# A nanobody against ComFB: review of the interface

## The starting design

The target was the competence protein ComFB from Bacillales, possibly a single domain of it, and the binder was a 116-residue nanobody. All structures here were modelled, and every effect on binding is a prediction drawn from them, not a measurement.

Target sequence: MEREYTNVMEEIVVTWVQVLMSGMEYQTFCSCGKCKNDIITLSLNNLPNYYVTTEEGRKRIFGNLNTEENRKWINKRIINAIHVVGQYPKH

Starting nanobody: EVQLVESGGGLVQAGGSLRLFCAASGFTFSRGFAAWLRQAPGKRREWVALILPFDFTFYADSVKDRFTISRDNAKNTVSLQMNSLKPEDTAIYFCARLKSSGKLLWGQGTQVTVSS

Computed backbone of the complex, before any changes:
């Protein structure tokens, strides 16, 4: 059954991980489903959650997060998770 | 079917500016993300910029503060404004989108050549 709420941070992380893992910079790291899920999970466990139930709420949260400081901070956590999992895969 | 077409490439002198465009058919940019990648001769393809909903953006360190990705929902396009261009920015530039299947879709690319 489809949920009636979403986590905006999850949307950002899932998208950015898929994009980064599709680039050639991390091609030597395993990109299997388990490793991608481990990267996403590690990232989310080190980032705040922002659950929303409406499009207006989703827009507000994206807007609040959309600062240079927050984007750098989120990117740093995702990059760190990619390197941790890439060096120590558990698949 | 879903297609992406890049345009706006060309020859430009170092320090100059250029604006690339990505037009989409078969879907709309307003609800998704778009990315720009580039591939220089003899090099591997690299990410340049990413735009998520509500203009949430990420940039590669090599282009940060020089390139700006943006979306025009009225025209259903994504663009890349490239300022302070350097010879190392010479590459074929590709627009990309993540399909629901998890697979990337990208176009044929547009050539950008920056002369010294």
């Amino acid at each position: 059954m489809e949920r009636e709420y979403t986590n905006v941070m999850e949307e950002i992380v899932v998208t950015w991980v898929q994009v980064l893992m599709s680039g050639m910079e991390y091609q030597t790291f395993c990109s299997c489903g388990k490793c991608k899920n481990d990267i996403i999970t590690l990232s989310l466990n080190n980032l705040p959650n922002y659950y929303v139930t409406t499009e207006e709420g989703r827009k507000r949260i994206f807007g609040n997060l959309n600062t240079e400081e927050n984007r750098k901070w989120i990117n740093k956590r995702i990059i760190n998770a990619i390197h941790v999992v890439g060096q120590y895969p558990k698949h | 079917e879903v297609q992406l077409v890049e345009s706006g490439g060309g020859l430009v002198q170092a320090g100059g500016s250029l604006r690339l465009f990505c037009a989409a058919s078969g879907f709309t940019f307003s609800r998704g993300f778009a990315a720009w990648l580039r591939q220089a001769p003899g090099k591997r393809r690299e990410w340049v910029a990413l735009i998520l909903p509500f203009d949430f953006t990420f940039y590669a360190d090599s282009v940060k503060d020089r390139f700006t990705i943006s979306r025009d929902n009225a025209k259903n396009t994504v663009s890349l404004q490239m300022n302070s261009l350097k010879p190392e920015d010479t590459a074929i530039y590709f627009c990309a989108r993540l399909k629901s299947s998890g697979k990337l879709l990208w176009g044929q690319g547009t050539q950008v050549t920056v002369s010294s």

Residues are numbered sequentially along each chain, without an antibody numbering scheme.

The nanobody sat against a largely helical surface, with CDR2 making most of the contacts. Binder L50, L52, F56 and F58 covered a patch that included target I12, T15, W16 and R71, while binder P53 and F54 lay against target R58 and F62. Binder F33 in CDR1 and W47 in the framework met target V19, and CDR3 reached target Q18 and S22 through L98 and L104.

Each mutant was made from the best design so far, called the incumbent, and compared with it. Mutations always refer to the binder.

## The CDR3 edge and the CDR2 loop

The first mutation, L104N, replaced a leucine that rested on target S22 with a polar amide. No real change in binding was predicted, and the starting design stayed. The asparagine found no stable partner, and the contacts of binder F33 with target V19 and binder L98 with target Q18 also lapsed. The leucine's contact with target S22 apparently contributed little in this pose.

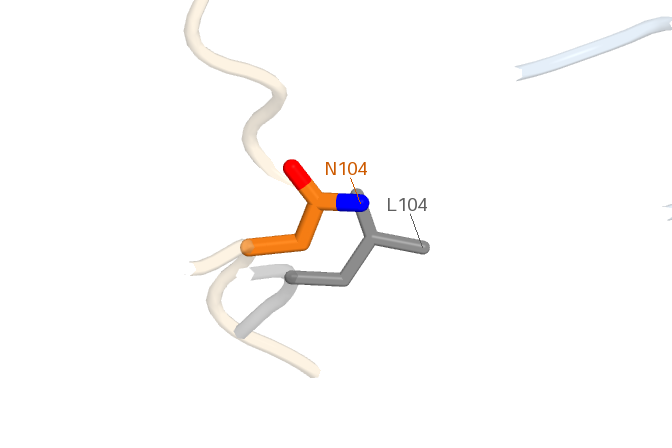
L104N, with the old binder laid onto the new pose and no target residue near enough to draw; close-ups show old side chains in gray, new ones in orange and target residues in blue. These views use one predicted model apiece and draw its polar contacts as dashes; the text goes by what most predictions agree on, which may be fewer bonds.

F58N removed an aromatic ring that lay against target I12, W16, R71 and N75. This mutant was predicted to bind better and became the incumbent. The smaller asparagine still touched target W16 and R71, while binder F56 gained target W16 and binder F54 gained target E55, although binder L98 lost target Q18. Removing the ring may have let the neighbouring aromatics settle, and an amide plausibly suited the polar end of target R71.

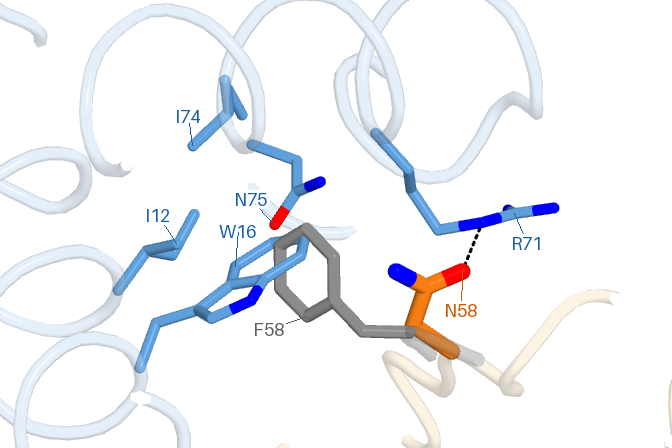
F58N beside target I12, W16, R71, I74 and N75.

P53Y put a large aromatic in place of the proline that lay on target R58 and F62. It ranked lower and was dropped. Tyrosine reached the same target residues, so its bulk bought no new partner, and binder F54 lost target E55. The proline may have helped hold the loop in shape.

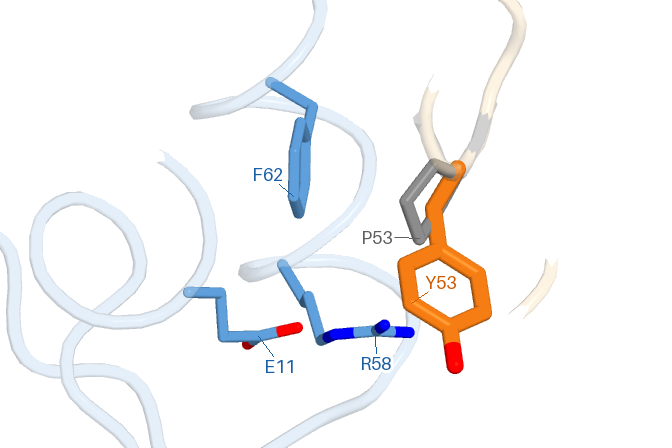
P53Y with target E11, R58 and F62.

P53N tested a small polar residue at the same site against target R58 and F62. This mutation, too, was predicted to impair binding, and the proline stayed. Asparagine kept both contacts and added a hydrogen bond to target E11, so the contacts did not explain the loss. That two such different replacements fell short suggested that proline's backbone constraint was what mattered.

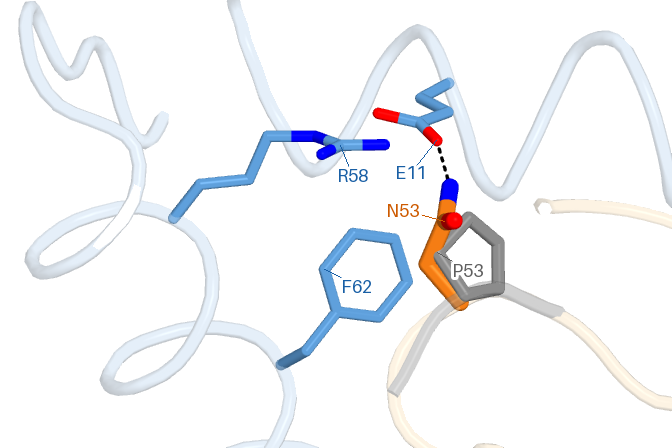
P53N with target E11, R58 and F62.

F54Y added a hydroxyl to the ring lying across target E55, R58, K59 and F62. The modelled interface was about as good as before, and the incumbent held. Tyrosine preserved the packing and hydrogen-bonded to target E55. An exposed hydrogen bond often just replaces one to water, which could explain the lack of gain.

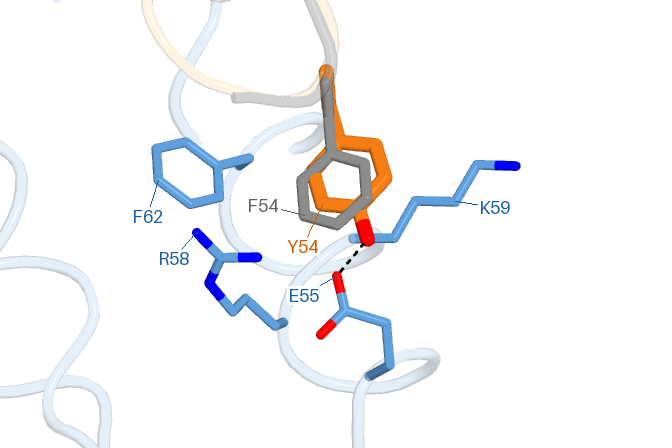
F54Y among target E55, R58, K59 and F62.

## Around the T15 and W16 helix of the target

L52V+T57V changed a leucine that touched target I12, T15 and F62, and a threonine that made a backbone hydrogen bond with target R71. The pair was predicted to bind far worse and was discarded. The hydrogen bond survived, but V52 reached only target T15, and binder P53 lost target F62. A gap left by the shorter side chain at 52 was a likely cause, though T57V could have contributed.

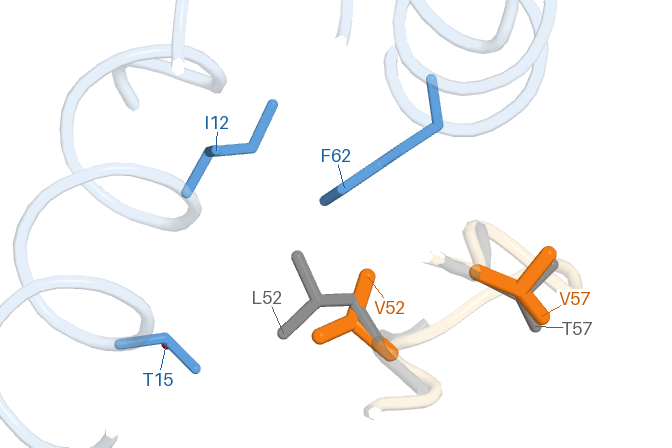
L52V+T57V, with target I12, T15 and F62.

F33L+L50V shrank two hydrophobic residues, the phenylalanine on target T15 and V19 and the leucine on target W16. The mutant ranked far lower and was set aside. It could not be placed reliably on the target, so there were no new contacts to interpret. Both side chains may have been needed at full size to cover this helix, but their effects could not be separated.

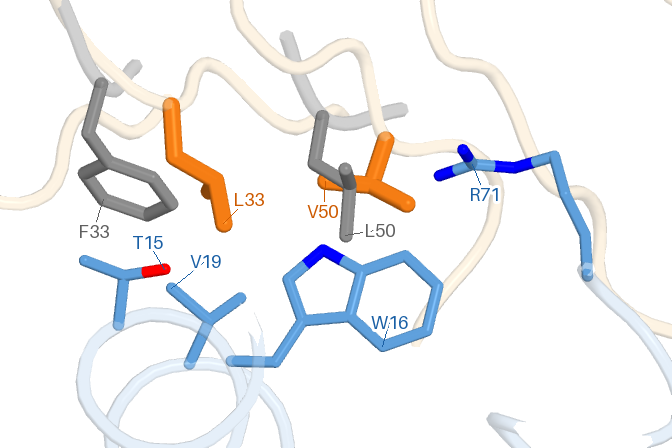
F33L+L50V, with target T15, W16, V19 and R71.

T57R+N58K introduced positive charges where T57 had its backbone hydrogen bond with target R71 and N58 touched target W16 and R71. These mutations were predicted to impair binding severely and were not kept. Again no dependable binding mode emerged. Repulsion from target R71 and the adjacent K72 was a reasonable suspect, as was crowding by the long side chains.

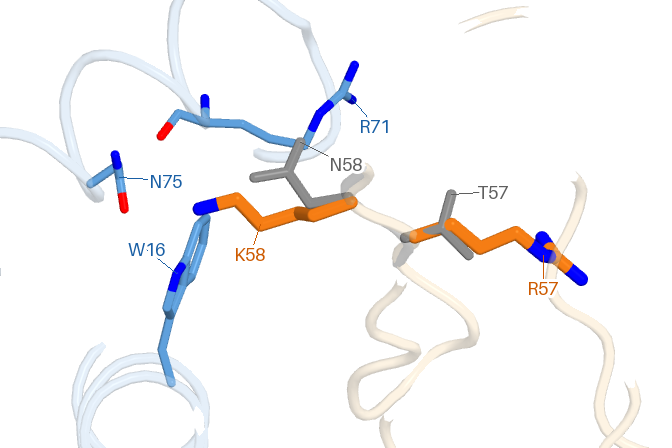
T57R+N58K laid onto the earlier design's pose, near target W16, R71 and N75.

## The CDR3 tip and the centre of the interface

G102L+K103L placed leucines at the tip of CDR3, where the glycine had a backbone hydrogen bond with target Q18 and the lysine had no lasting contact. The modelled interface improved, and both mutations joined F58N in the incumbent. L102 retained the bond to target Q18, added a backbone hydrogen bond with target K36 and packed against target K36 and N37. L103 only grazed target Q18.

The rest of the binder also shifted. Its W47 gained target W16 and R71, while L52 lost target I12 and P53 lost target R58. Extending the interface to another helix probably helped, but removing the lysine's charge might have too, and neither mutation was tested alone.

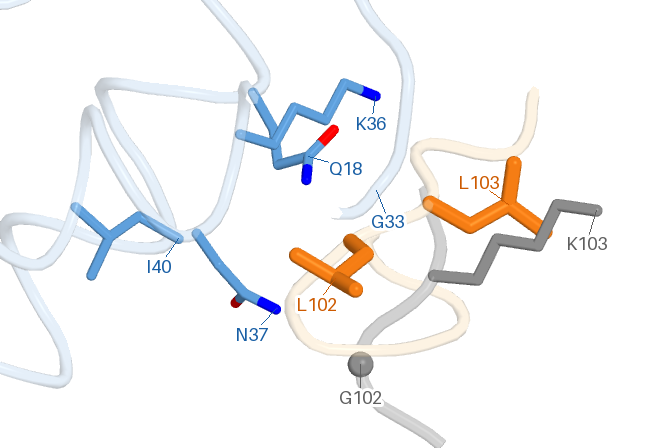
G102L+K103L, with the old binder laid onto the new pose, near target Q18, G33, K36, N37 and I40.

L52W enlarged a leucine that, in this shifted pose, touched only target N66. It was predicted to improve binding and was carried into the incumbent. The tryptophan spanned target I12, T15, W16, F62 and N66, and binder L98 gained target T15, although binder L50 lost that residue and binder N58 lost a hydrogen bond to target R71. The broad indole seemed to fill a mostly hydrophobic space between helices that leucine had left partly empty.

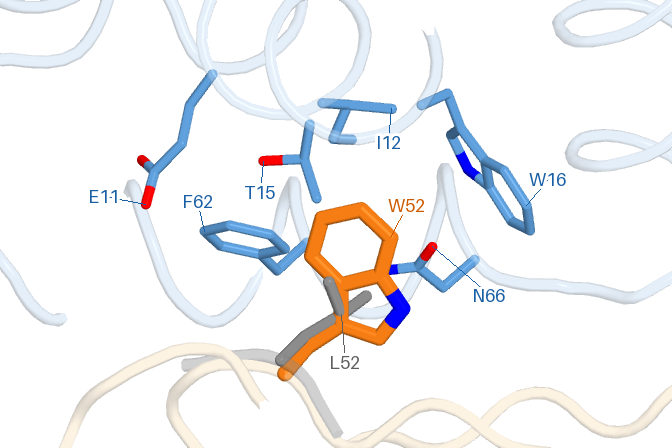
L52W among target E11, I12, T15, W16, F62 and N66.

## The aromatics of CDR2 and the flanks of CDR3

F56Y+L98I combined two conservative changes. The phenylalanine by then lay on target K59, F62 and G63, and the leucine on target T15 and Q18. The mutant was predicted to bind much worse, leaving the incumbent in place. Y56 lost target K59, I98 kept the leucine's partners, and binder F33 lost target V19. The hydroxyl may have fitted poorly so close to the helix at target G63, but this pair alone could not show which mutation was responsible.

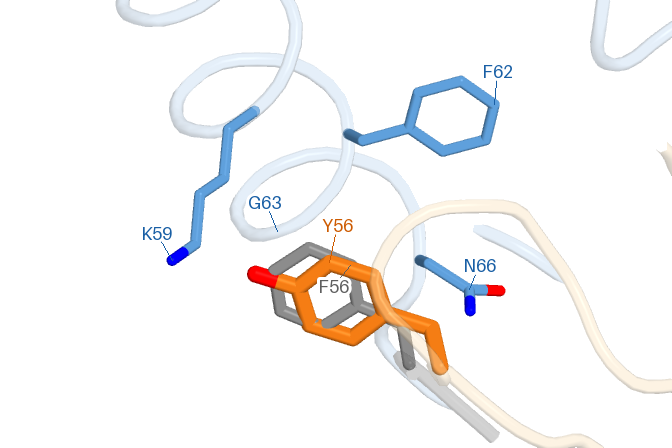
F56Y from the F56Y+L98I mutant, with target K59, F62, G63 and N66.

F54N exchanged the ring on target R58, K59 and F62 for a small amide. The modelled interface deteriorated sharply, and phenylalanine was retained. Asparagine made only glancing contact with target K59, F62 and G63. The effects spread, with binder W52 losing target T15, W47 losing target R71, and F33 trading target V19 for E11 and F62. Since tyrosine had been tolerated, the ring itself appeared to be the anchor, lying on target F62 and the aliphatic stems of the basic residues.

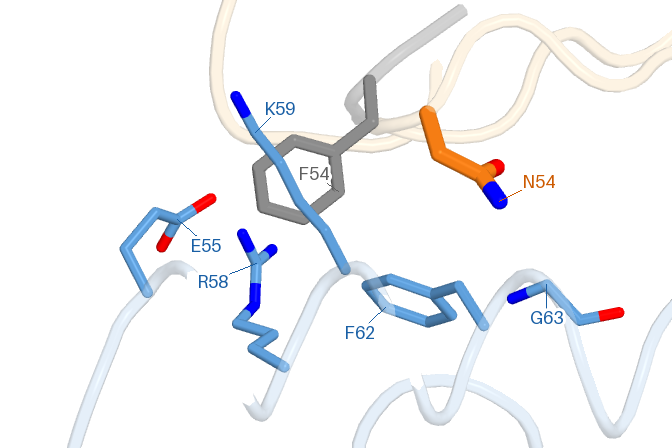
F54N near target E55, R58, K59, F62 and G63.

L98I was then made alone, altering the branching of the leucine on target T15 and Q18. It ranked lower and was not adopted. Isoleucine kept target T15 but exchanged Q18 for V19, suggesting that leucine's shape fitted this spot better. The loss was smaller than with F56Y+L98I, which implied that F56Y had carried a cost of its own in that pair.

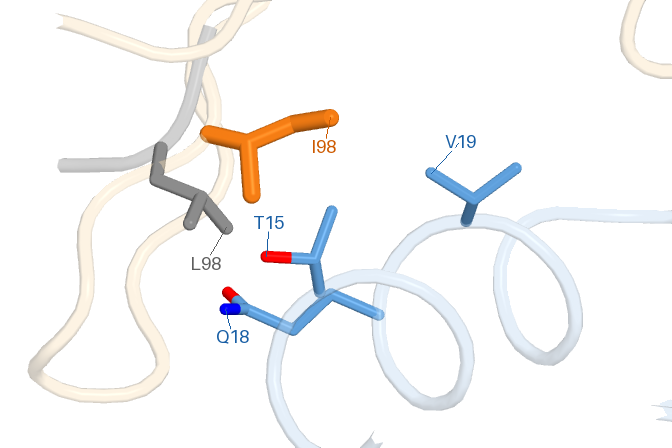
L98I against target T15, Q18 and V19.

L104I made the same swap at a leucine that now rested on target Q18. Binding was predicted to be far worse, so the leucine stayed. Isoleucine only brushed target Q18, V19 and S22, and binder W47 lost target R71. Asparagine had been neutral here, but in the starting design, before the CDR3 tip changed. The position may have become more important since then, or branching near the backbone may have disturbed the loop.

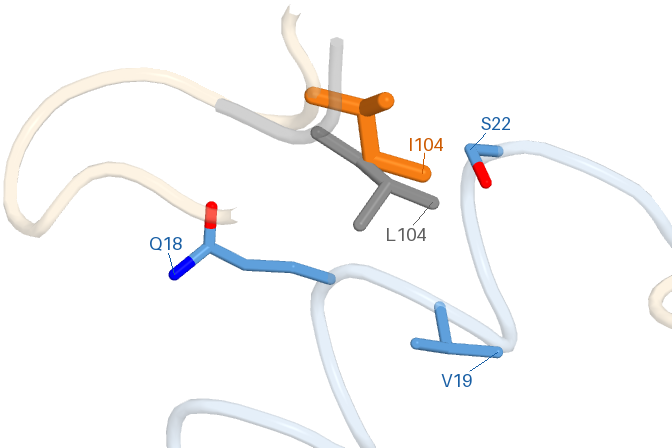
L104I near target Q18, V19 and S22.

W52L+L98Y reversed the tryptophan spanning target I12, T15, W16, F62 and N66, and enlarged the leucine on target T15 and Q18. The combination was predicted to impair binding and was rejected. L52 touched only target T15, Y98 moved to target V14 and Q18, and binder F56 lost target K59. A backbone hydrogen bond appeared between binder R45 and target M24. Losing the indole could account for the result, leaving the tyrosine's own effect unresolved.

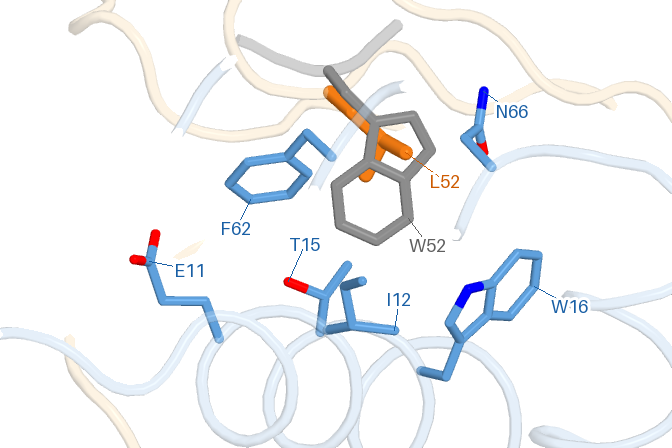
W52L from the W52L+L98Y mutant, with target E11, I12, T15, W16, F62 and N66.

P53E+L102N put polar residues in place of the proline on target F62 and the leucine on target K36 and N37. This mutant ranked far below the incumbent, which stood. The modelling gave no trustworthy placement for it. Another loss of proline would fit the earlier results at 53, and asparagine may have forfeited the packing at 102, but either could have dominated.

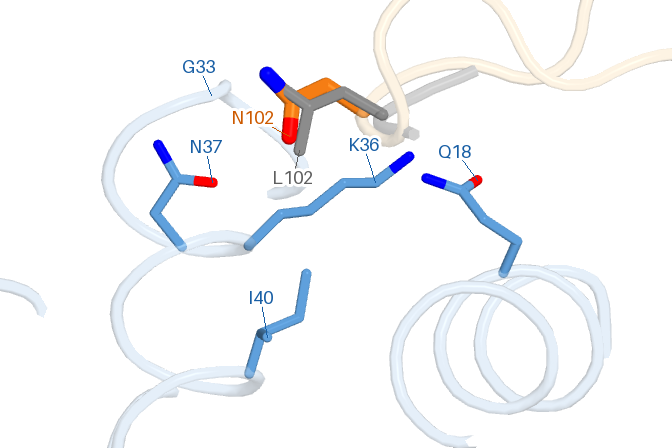
L102N from the P53E+L102N mutant, with target Q18, G33, K36, N37 and I40.

## The resulting design and what ComFB favored

The best design carried L52W+F58N+G102L+K103L. It was predicted to bind far better than the start, with moderate confidence in the modelled interface.

Final nanobody: EVQLVESGGGLVQAGGSLRLFCAASGFTFSRGFAAWLRQAPGKRREWVALIWPFDFTNYADSVKDRFTISRDNAKNTVSLQMNSLKPEDTAIYFCARLKSSLLLLWGQGTQVTVSS

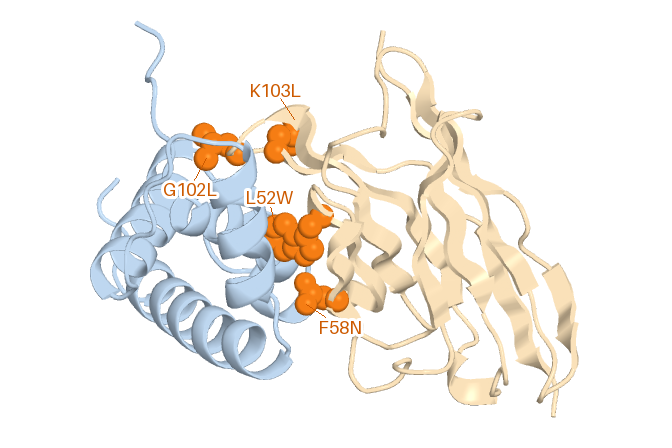
The final complex, with the target in pale blue, the binder in pale orange and the side chains that differ from the start as orange spheres.

The predictions favored an aromatic CDR2 gathered around target F62. That meant tryptophan at binder position 52 to bridge to target I12, T15 and W16, proline at 53, phenylalanine or tyrosine at 54, and probably phenylalanine at 56. At 58, beside target R71, a small neutral amide was preferred to a ring. Binder F33 and L50 were best left at full size, on evidence from a paired change only.

In CDR3, the predictions favored leucine at 98 and 104 against target Q18, and the leucine pair at 102 and 103, with L102 reaching target K36 and N37. They argued against isoleucine at 98 or 104, against replacing the proline at 53 or the ring at 54, and against paired positive charges at 57 and 58. Added hydrogen bonds to target E11 or E55 brought no predicted gain, so this surface seemed to reward well-fitted packing more than extra polar contacts.